Antibody Fv variants against a PqqD family peptide chaperone

The binder covers a mostly helical face of its target, the HPr-rel-A system PqqD family peptide chaperone from a Gammaproteobacteria bacterium. This surface runs from an acidic strand and turn, across a nonpolar patch, to a helix end bearing lysine, glutamine and arginine.

Target sequence: MQKMWHCPSYDRFHLREWEDEFFLFDAASGDTHLLNALSMAILSLLKQRRLSVDGLIEKLPEAFGAVESPIKRDQLTGYLQQFEEMGLIVSSRSCD

Starting Fv: VH: QVQLVQSGAEVKKPGASVKVSCKAFGYTSSLSADHWVRQAPGQGLEWVGWINDLFRATRYAQKFQGRVTMTRDTSISTAYMELSRLRSDDTAVYYCARNGIYFFNGPLDYWGQGTMVTVSS VL: DIQMTQSPSSVSASVGDRVTIACQASQSIDDYLNWYQQRPGKAPQLLIYKASNLQSGVPSRFSGSGSGTDFTLTINSLQPEDFATYYCQQYDSSPTTFGGGTKLEIK

Folding the sequences together gives this model.
């Protein structure tokens, strides 16, 4: 049973870019989130696909034009947990 | 709504280089990528590569590695594709295309009008 | 690289006909497949994304189906403007690849 992540509400977010930072307004909650470029790349992938941590490690190098992932597995897991706590992504089990 | 306008047709000799531009009008996001796709006369579509706005990362199809360079000038919302060491089988219409908010792979929502590049001696 | 095979390479049909165009991937691509229409002398236009989702502004007579390796584009009740070349494209794996195209001609 593998934890899968996705961003089902990506289209409801209002994005403003300012000096290499991203302000993401969630119209449903009224919250505003300050995110970096790597966080936005992860969220954009999760809009497109439901992915596990291993799936993200596999896909992220393509986004950066790199051979290896720009982020280690445990750091990525931390980002995903933070995003879920912020209400940006949801998780499910692979056999749900 | 986005509109992509490409530079005009080019005629080149074998061994030369060509640089095609693609200017975006309307709202665009840094979470997008510019793709380049070519089509030889009477043939199908062939992906050349992409450059994304966010990281300026590039990915090229293997057959173009070492001959293609994709760049972007954000100040004028313009992407460029430069193809060097041209040969006759590079004769094609070159399209720029943009995905919406899928900063690398994804559906290509917007297409330029195409730029005919003819390579002949 | 994932090979995309379209069939038939061309088809002749009349206005009002129902047409089905097939696309087969050399390995599973789940549903990460797009369909494009290209009219003569024009740039391609997105019709269907993620196998079955109709792009905004595309008439409902177009539909897409399939997952894994086998995909279809269906056009119900052909109109004169539908005579064009149709391409599938996988975006599951890098590099993204197009099918060879299916030319739909008026009979």
């Amino acid at each position: 049973m593998q934890k899968m992540w996705h961003c089902p509400s990506y289209d409801r977010f209002h994005l403003r870019e300012w000096e290499d930072e991203f302000f993401l307004f969630d119209a449903a909650s009224g919250d505003t989130h300050l995110l970096n470029a790597l966080s936005m790349a992860i969220l954009s992938l999760l809009k497109q696909r439901r992915l596990s941590v291993d799936g993200l490690i596999e896909k992220l190098p393509e986004a950066f034009g790199a051979v290896e992932s720009p982020i280690k597995r445990d750091q990525l897991t931390g980002y995903l947990q933070q995003f879920e706590e912020m209400g940006l992504i949801v998780s499910s089990r692979s056999c749900d | 709504q986005v509109q992509l306008v490409q530079s005009g047709a080019e005629v080149k000799k074998p061994g030369a280089s060509v640089k095609v531009s693609c200017k975006a009008f309307g709202y665009t996001s840094s979470l997008s990528a510019d793709h380049w796709v070519r089509q030889a006369p009477g043939q199908g579509l062939e992906w050349v590569g992409w450059i994304n706005d966010l990281f300026r990362a590039t990915r090229y199809a293997q057959k173009f590695q070492g001959r293609v360079t994709m760049t972007r000038d954000t100040s004028i919302s313009t992407a460029y594709m430069e193809l060097s060491r041209l040969r006759s089988d590079d004769t094609a219409v070159y399209y720029c295309a943009r995905n919406g908010i899928y900063f690398f792979n994804g559906p290509l929502d917007y297409w330029g009008q195409g730029t005919m590049v003819t390579v002949s001696s | 690289d994932i090979q995309m095979t379209q069939s038939p390479s061309s088809v002749s049909a009349s206005v009002g006909d129902r047409v089905t165009i097939a696309c087969q991937a050399s390995q599973s691509i789940d549903d990460y497949l797009n369909w494009y229409q290209q009219r003569p002398g024009k740039a391609p236009q997105l019709l269907i994304y993620k196998a079955s989702n109709l792009q905004s502004g595309v008439p409902s007579r177009f539909s897409g189906s399939g997952s894994g390796t086998d995909f279809t584009l269906t056009i119900n009740s052909l109109q004169p403007e539908d005579f064009a070349t149709y391409y599938c494209q996988q975006y599951d794996s890098s590099p993204t690849t197009f099918g060879g195209g299916t030319k739909l001609e008026i009979k």

Binder residues are marked heavy or light, and residues with no chain name belong to the target. Numbering is sequential along each chain and follows no antibody scheme. All structures and effects on binding are a prediction model's presumably reasonable guesses, not measurements. The starting Fv serves as the current lead until a variant improves on it.

Trial 1. Heavy N52K and heavy A57V alter CDR-H2, where the asparagine hydrogen-bonds to the A63 backbone and the alanine rests against F64. Engineered into the current lead, the mutations loosen predicted binding. The variant has no reliable pose, so crowding by the larger side chains is only a possible explanation.

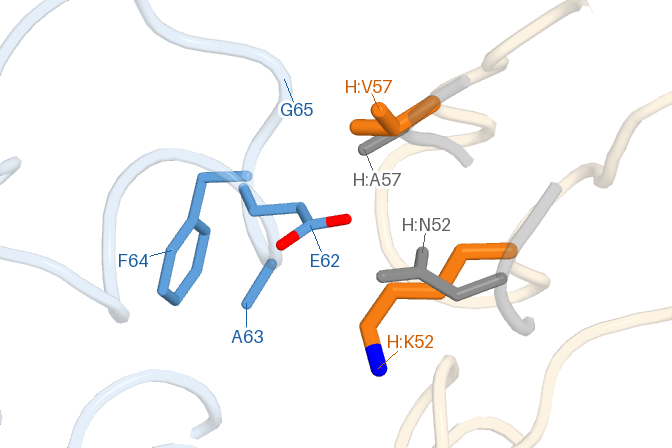
Heavy N52K and A57V near target E62, A63, F64 and G65, with old side chains gray, new ones orange and target residues blue. Only one of the repeated predictions is pictured each time, with dashes for its possible hydrogen bonds; the description keeps to bonds found in a majority of the models.

Trial 2. Heavy S30N, F55D and N105Y replace a serine hydrogen-bonded to E17, a phenylalanine covering A37, A41 and F64, and an asparagine hydrogen-bonded to Q48 and E62. The variant is dropped, as it is predicted to bind far worse. Its placement is uncertain. A carboxylate on a nonpolar patch is plausibly costly, though any of the mutations could contribute.

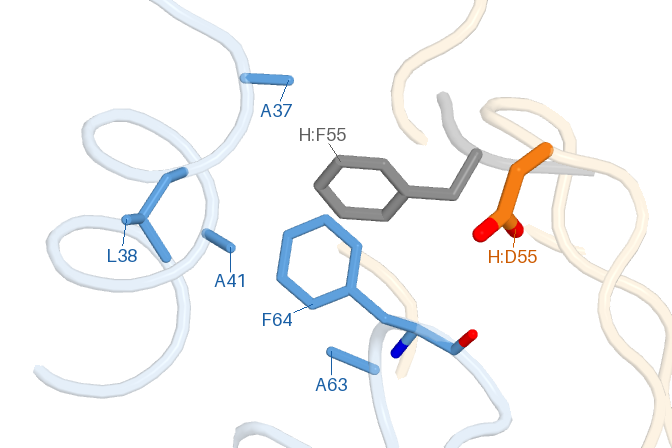
Heavy F55D beside target A37, L38, A41, A63 and F64.

Trial 3. Heavy S29Y changes a serine that grazes L15 and E17, and light Y91Q a tyrosine that just reaches Q48. Together they render the binder far less potent in predicted binding. No dependable pose emerges, and such faint original contacts do not explain so large a loss.

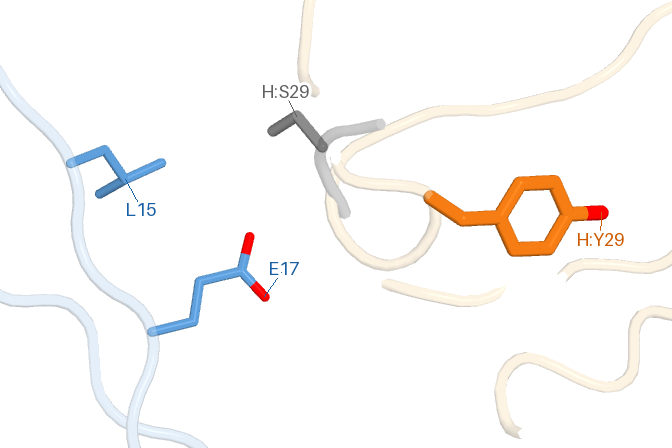
Heavy S29Y, overlaid on the earlier design's pose, near target L15 and E17.

Trial 4. Heavy L31V shortens a leucine lying against L15 and M40, while light Y32N removes a ring resting on R49. Probably, they leave the binder holding the target about as tightly, so the current lead stays. The valine meets L15 and F22, and the asparagine meets Q48. These contacts may offset the loss of heavy N52's bond to A63 and light S94's contact with E62.

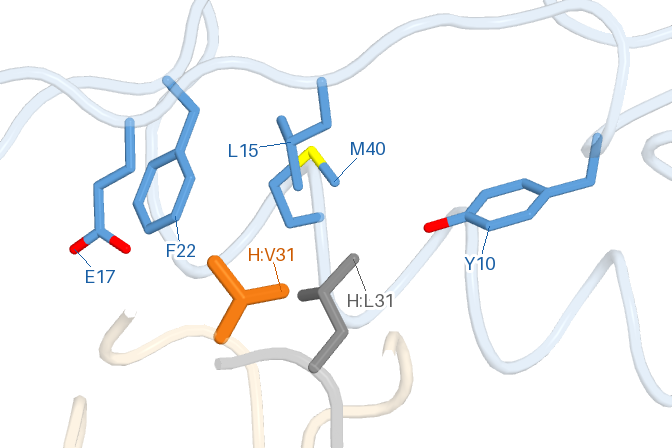
Heavy L31V among target Y10, L15, E17, F22 and M40.

Trial 5. Heavy N52W, F55I and N105R change, respectively, the residues that bond to the A63 backbone, cover the patch around A37, and bond to Q48 and E62. What they produce is far weaker predicted binding. The model cannot place this variant reliably. Added bulk at heavy 52 and 105 and the missing ring at heavy 55 are all candidate causes.

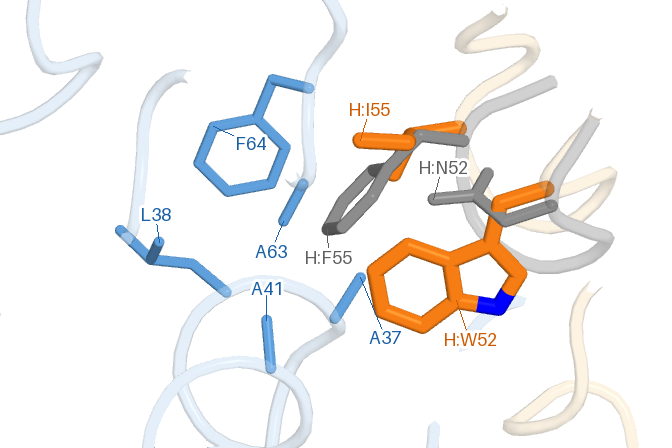
Heavy F55I and N52W, overlaid on the earlier design's pose, with target A37, L38, A41, A63 and F64.

Trial 6. The binder is changed by light Y32L and light S94L, at positions touching R49 and E62 respectively. What follows is enhanced predicted binding, and the variant becomes the current lead. Light L32 lies against both Q48 and R49, light L94 stays on E62, and light K50 gains a hydrogen bond to the Q48 backbone. The leucines may suit the aliphatic stems of these long polar side chains, though neither is tested alone.

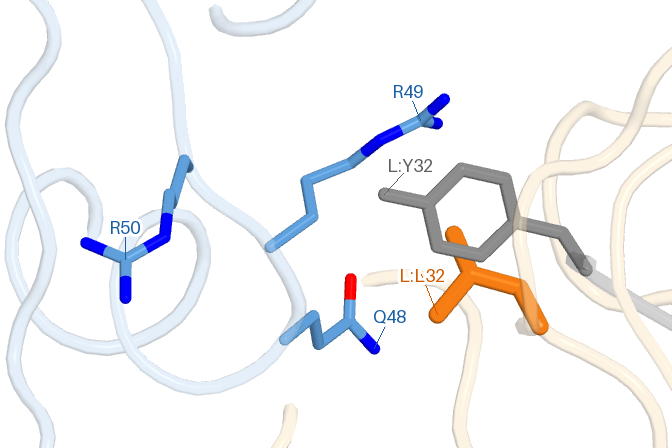
Light Y32L beside target Q48, R49 and R50.

Trial 7. Heavy S30R replaces the serine bonded to E17, and heavy I101N an isoleucine leaning on Y10. Engineered into the current lead, the mutations tighten predicted binding, and both are carried forward. The arginine keeps the backbone hydrogen bond to E17 and adds a salt bridge with D20. Heavy N101 makes no lasting contact, while heavy F55 picks up contact with A41. Charge pairing at the acidic turn is a likely reason, but the two effects cannot be separated.

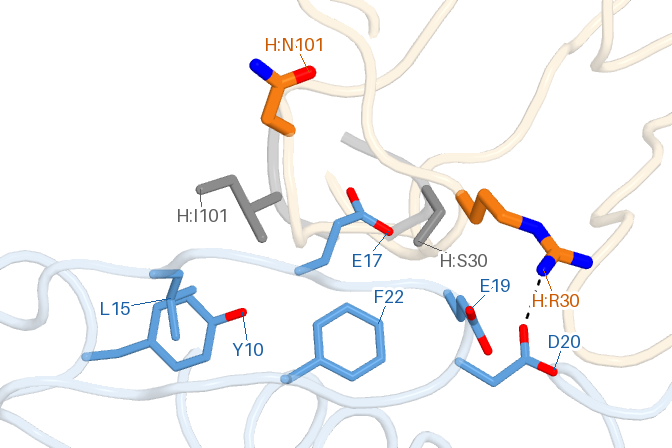
Heavy S30R and I101N with target Y10, L15, E17, E19, D20 and F22.

Trial 8. Heavy Y102R replaces a tyrosine that sits on L15 and F22 and bonds through its backbone to Y10, while light I29P alters a residue that only brushes R49. The variant brings no clear gain or loss in predicted binding and is not kept. The arginine retains the backbone bond, lies against Y10 and hydrogen-bonds to the backbones of Y10 and F13, perhaps compensating for the lost ring. The proline remains peripheral. Heavy N52 regains its bond to A63, and heavy F55 reaches L38.

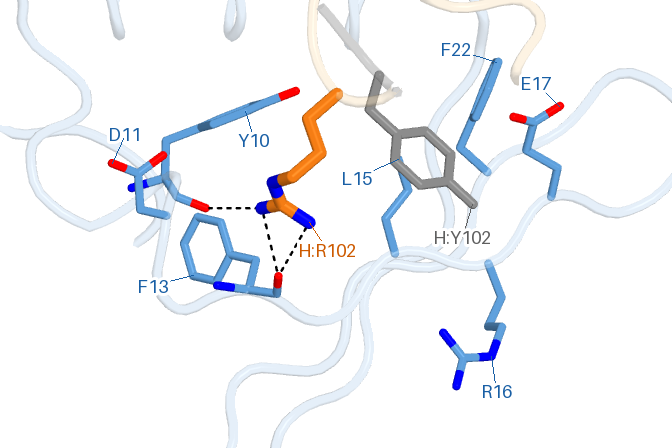
Heavy Y102R near target Y10, D11, F13, L15 and F22.

Trial 9. Heavy S29R changes a serine now hydrogen-bonded to E17, and light L32W the leucine against Q48 and R49. The pair renders the binder far less potent in modelled binding. No trustworthy pose is available, but both replacements are much larger, and either may fail to fit.

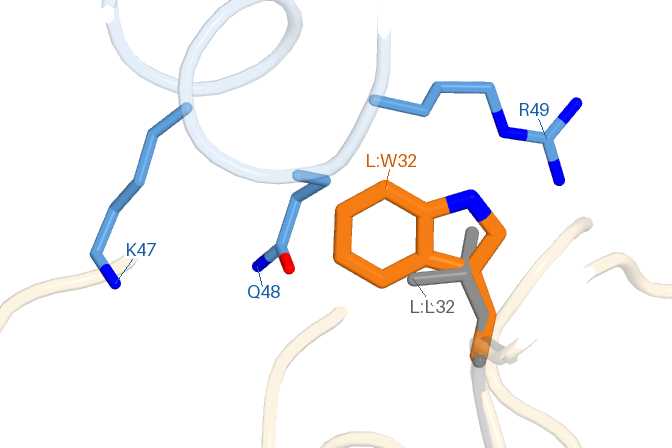
Light L32W, overlaid on the earlier design's pose, near target K47, Q48 and R49.

Trial 10. Heavy L54Y replaces a leucine on F22 and A37, and light L94H one that touches E62 and bonds to it through the backbone. Probably, they leave the binder holding the target less tightly. The tyrosine keeps both contacts and bonds to the D20 backbone, and heavy N105 gains a bond to E62, but the histidine scarcely reaches E62. Lost packing there may outweigh the added hydrogen bonds.

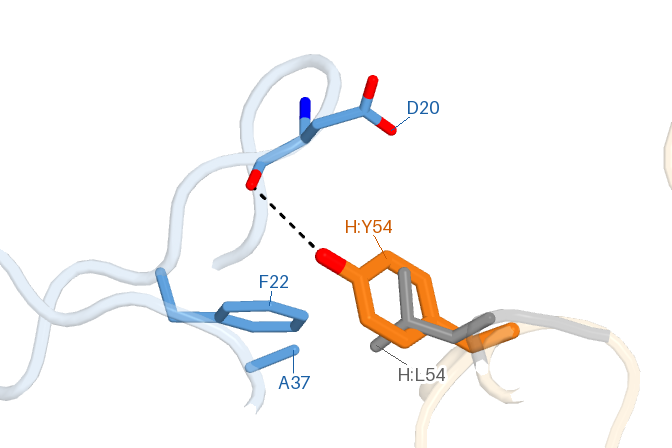
Heavy L54Y beside target D20, F22 and A37.

Trial 11. Heavy L54Y, at the leucine on F22 and A37, now accompanies heavy Y102A, at the tyrosine engaging Y10, L15 and F22. What they produce is weaker predicted binding. Heavy Y54 retains the leucine's partners, but the alanine has no stable contact, heavy Y27 loses its bond to E17, and heavy F55 leaves A41. Truncating heavy 102 plausibly leaves a gap, although heavy L54Y may carry its own cost.

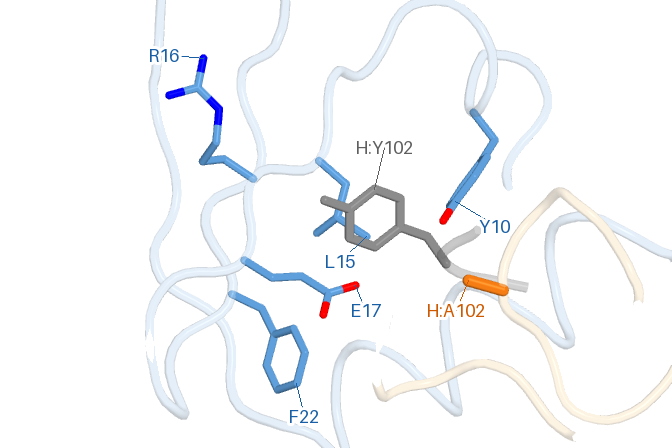
Heavy Y102A with target Y10, L15, R16, E17 and F22.

Trial 12. The binder is changed by heavy S29Y and R30N, where both old residues bond to E17 and the arginine also pairs with D20. What follows is a large impairment of predicted binding. The tyrosine finds no steady partner, and the asparagine bonds to E17 without replacing the salt bridge. Heavy Y27 releases E17 and heavy L31 releases M40, which heavy F103 now touches. The loss likely reflects a disturbed CDR-H1 along the acidic strand.

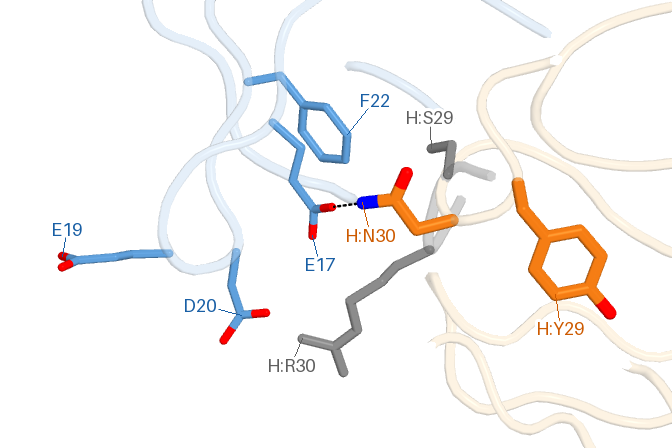
Heavy S29Y and R30N near target E17, E19, D20 and F22.

Trial 13. Heavy F103Y, light D30E and light L94Y replace a ring against K47 and Q48, an aspartate paired with R49, and the leucine on E62. Engineered into the current lead, they tighten predicted binding, and all are carried forward. Heavy Y103 stays on K47 and hydrogen-bonds to D11, while light E30 keeps the salt bridge and adds packing against R49. Light Y94 rests on E62, joined by heavy W50. The gain may come from extending each side chain's reach while largely preserving its role.

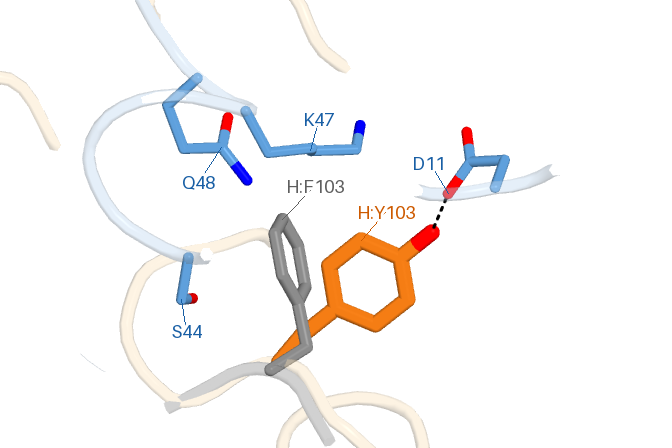
Heavy F103Y among target D11, S44, K47 and Q48.

Trial 14. Light L32S shrinks the leucine on Q48 and R49, and light Y91V replaces a tyrosine that now touches and hydrogen-bonds to Q48. The variant is dropped, being predicted to bind worse. The serine and the light I29 backbone bond to R49, but the valine makes no lasting contact and light K50 stops packing against Q48. Uncovering that glutamine probably costs more than the new bonds return.

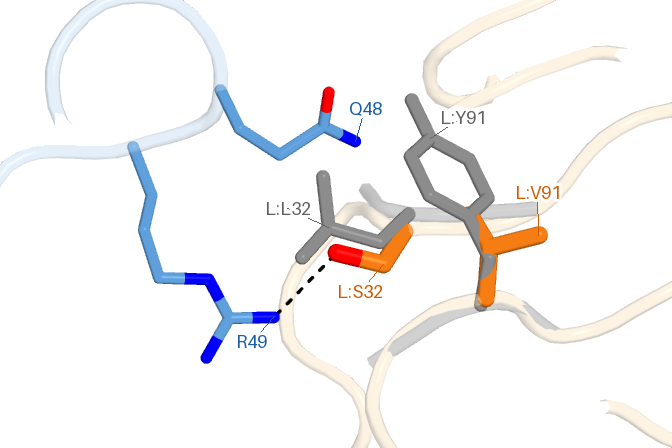
Light L32S and Y91V beside target Q48 and R49.

Trial 15. Heavy R30F, F55L and N105W replace the arginine paired with D20, the ring spanning A37, A41, A63 and F64, and an asparagine now bonded to S44 and Q48. They render the binder far less potent in predicted binding. The backbone bonds to E17 and Q48 survive, and the new phenylalanine lies on E17, but the D20 bridge and S44 bond disappear. The leucine reaches only A37 and F64. Heavy W50, heavy F104 and light L32 lose contact with E62, S44 and Q48 respectively, suggesting loosening across the interface.

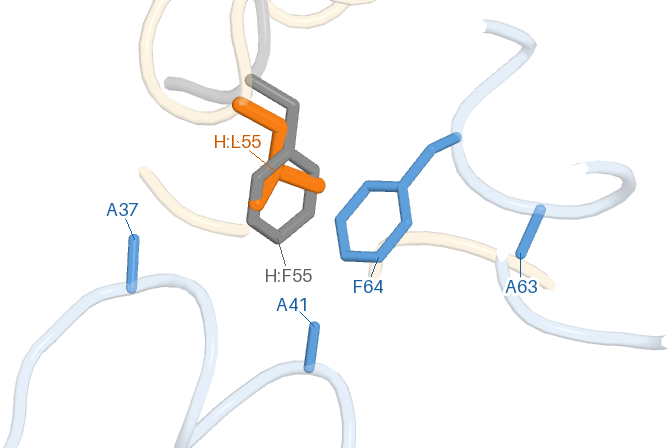
Heavy F55L with target A37, A41, A63 and F64.

Trial 16. Heavy F55R, heavy N105D and light Y94N alter the ring on the nonpolar patch, the asparagine bonded to S44 and Q48, and the tyrosine on E62. Probably, they leave the binder holding the target less tightly. The arginine touches F64 and pairs with E68, the aspartate touches L45 and pairs with R49, and light N94 bonds to E62. However, heavy 55 no longer covers the alanines, heavy L54 trades F22 for F64, heavy A57 leaves F64, and heavy F104 leaves S44. The added polar contacts apparently cannot replace this packing.

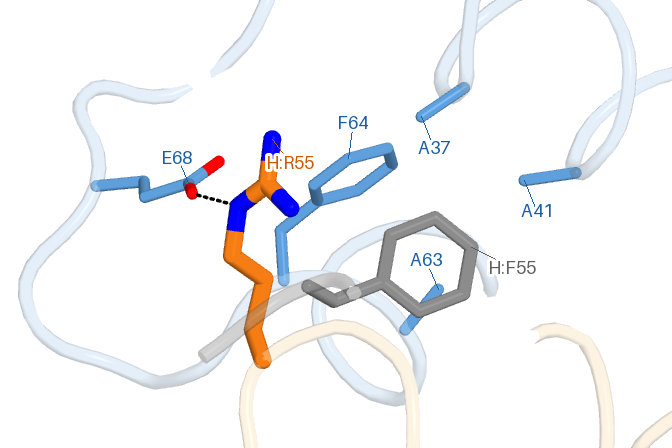
Heavy F55R near target A37, A41, A63, F64 and E68.

The best design overall is the trial 13 variant, which has a confidently modelled interface and is predicted to bind far better than the start. It carries heavy S30R, I101N and F103Y with light D30E, Y32L and S94Y.

Final Fv: VH: QVQLVQSGAEVKKPGASVKVSCKAFGYTSRLSADHWVRQAPGQGLEWVGWINDLFRATRYAQKFQGRVTMTRDTSISTAYMELSRLRSDDTAVYYCARNGNYYFNGPLDYWGQGTMVTVSS VL: DIQMTQSPSSVSASVGDRVTIACQASQSIEDLLNWYQQRPGKAPQLLIYKASNLQSGVPSRFSGSGSGTDFTLTINSLQPEDFATYYCQQYDSYPTTFGGGTKLEIK

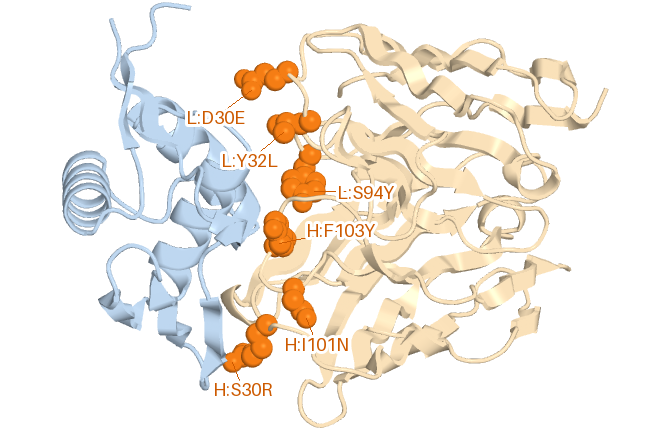
The whole final complex, with the target pale blue, the binder pale orange and side chains that differ from the start as orange spheres.

The predictions favor a nonpolar center with matched charges on either side, although every preference is inferred from mutations made in combination. In the center, phenylalanines at heavy 55 and 104 together cover A37, A41, L45, A63 and F64, with leucine at heavy 54 on F22 and asparagine at heavy 105 bonding to S44. Along the acidic edge, a small serine at heavy 29 suits E17, arginine at heavy 30 pairs with D20, and tyrosine at heavy 103 reaches D11. Heavy 102 appears to need a large side chain, with tyrosine or arginine both serving.

On the light chain, the predictions favor acidic residues at 30 and 92 around target R49, leucine at 32 and tyrosine at 91 around target Q48, and tyrosine or leucine at 94 against target E62. They argue against bulk at heavy 29 or 52, giving up the charge at heavy 30 or the ring at heavy 55, and uncovering Q48 or the nonpolar patch in exchange for extra polar bonds.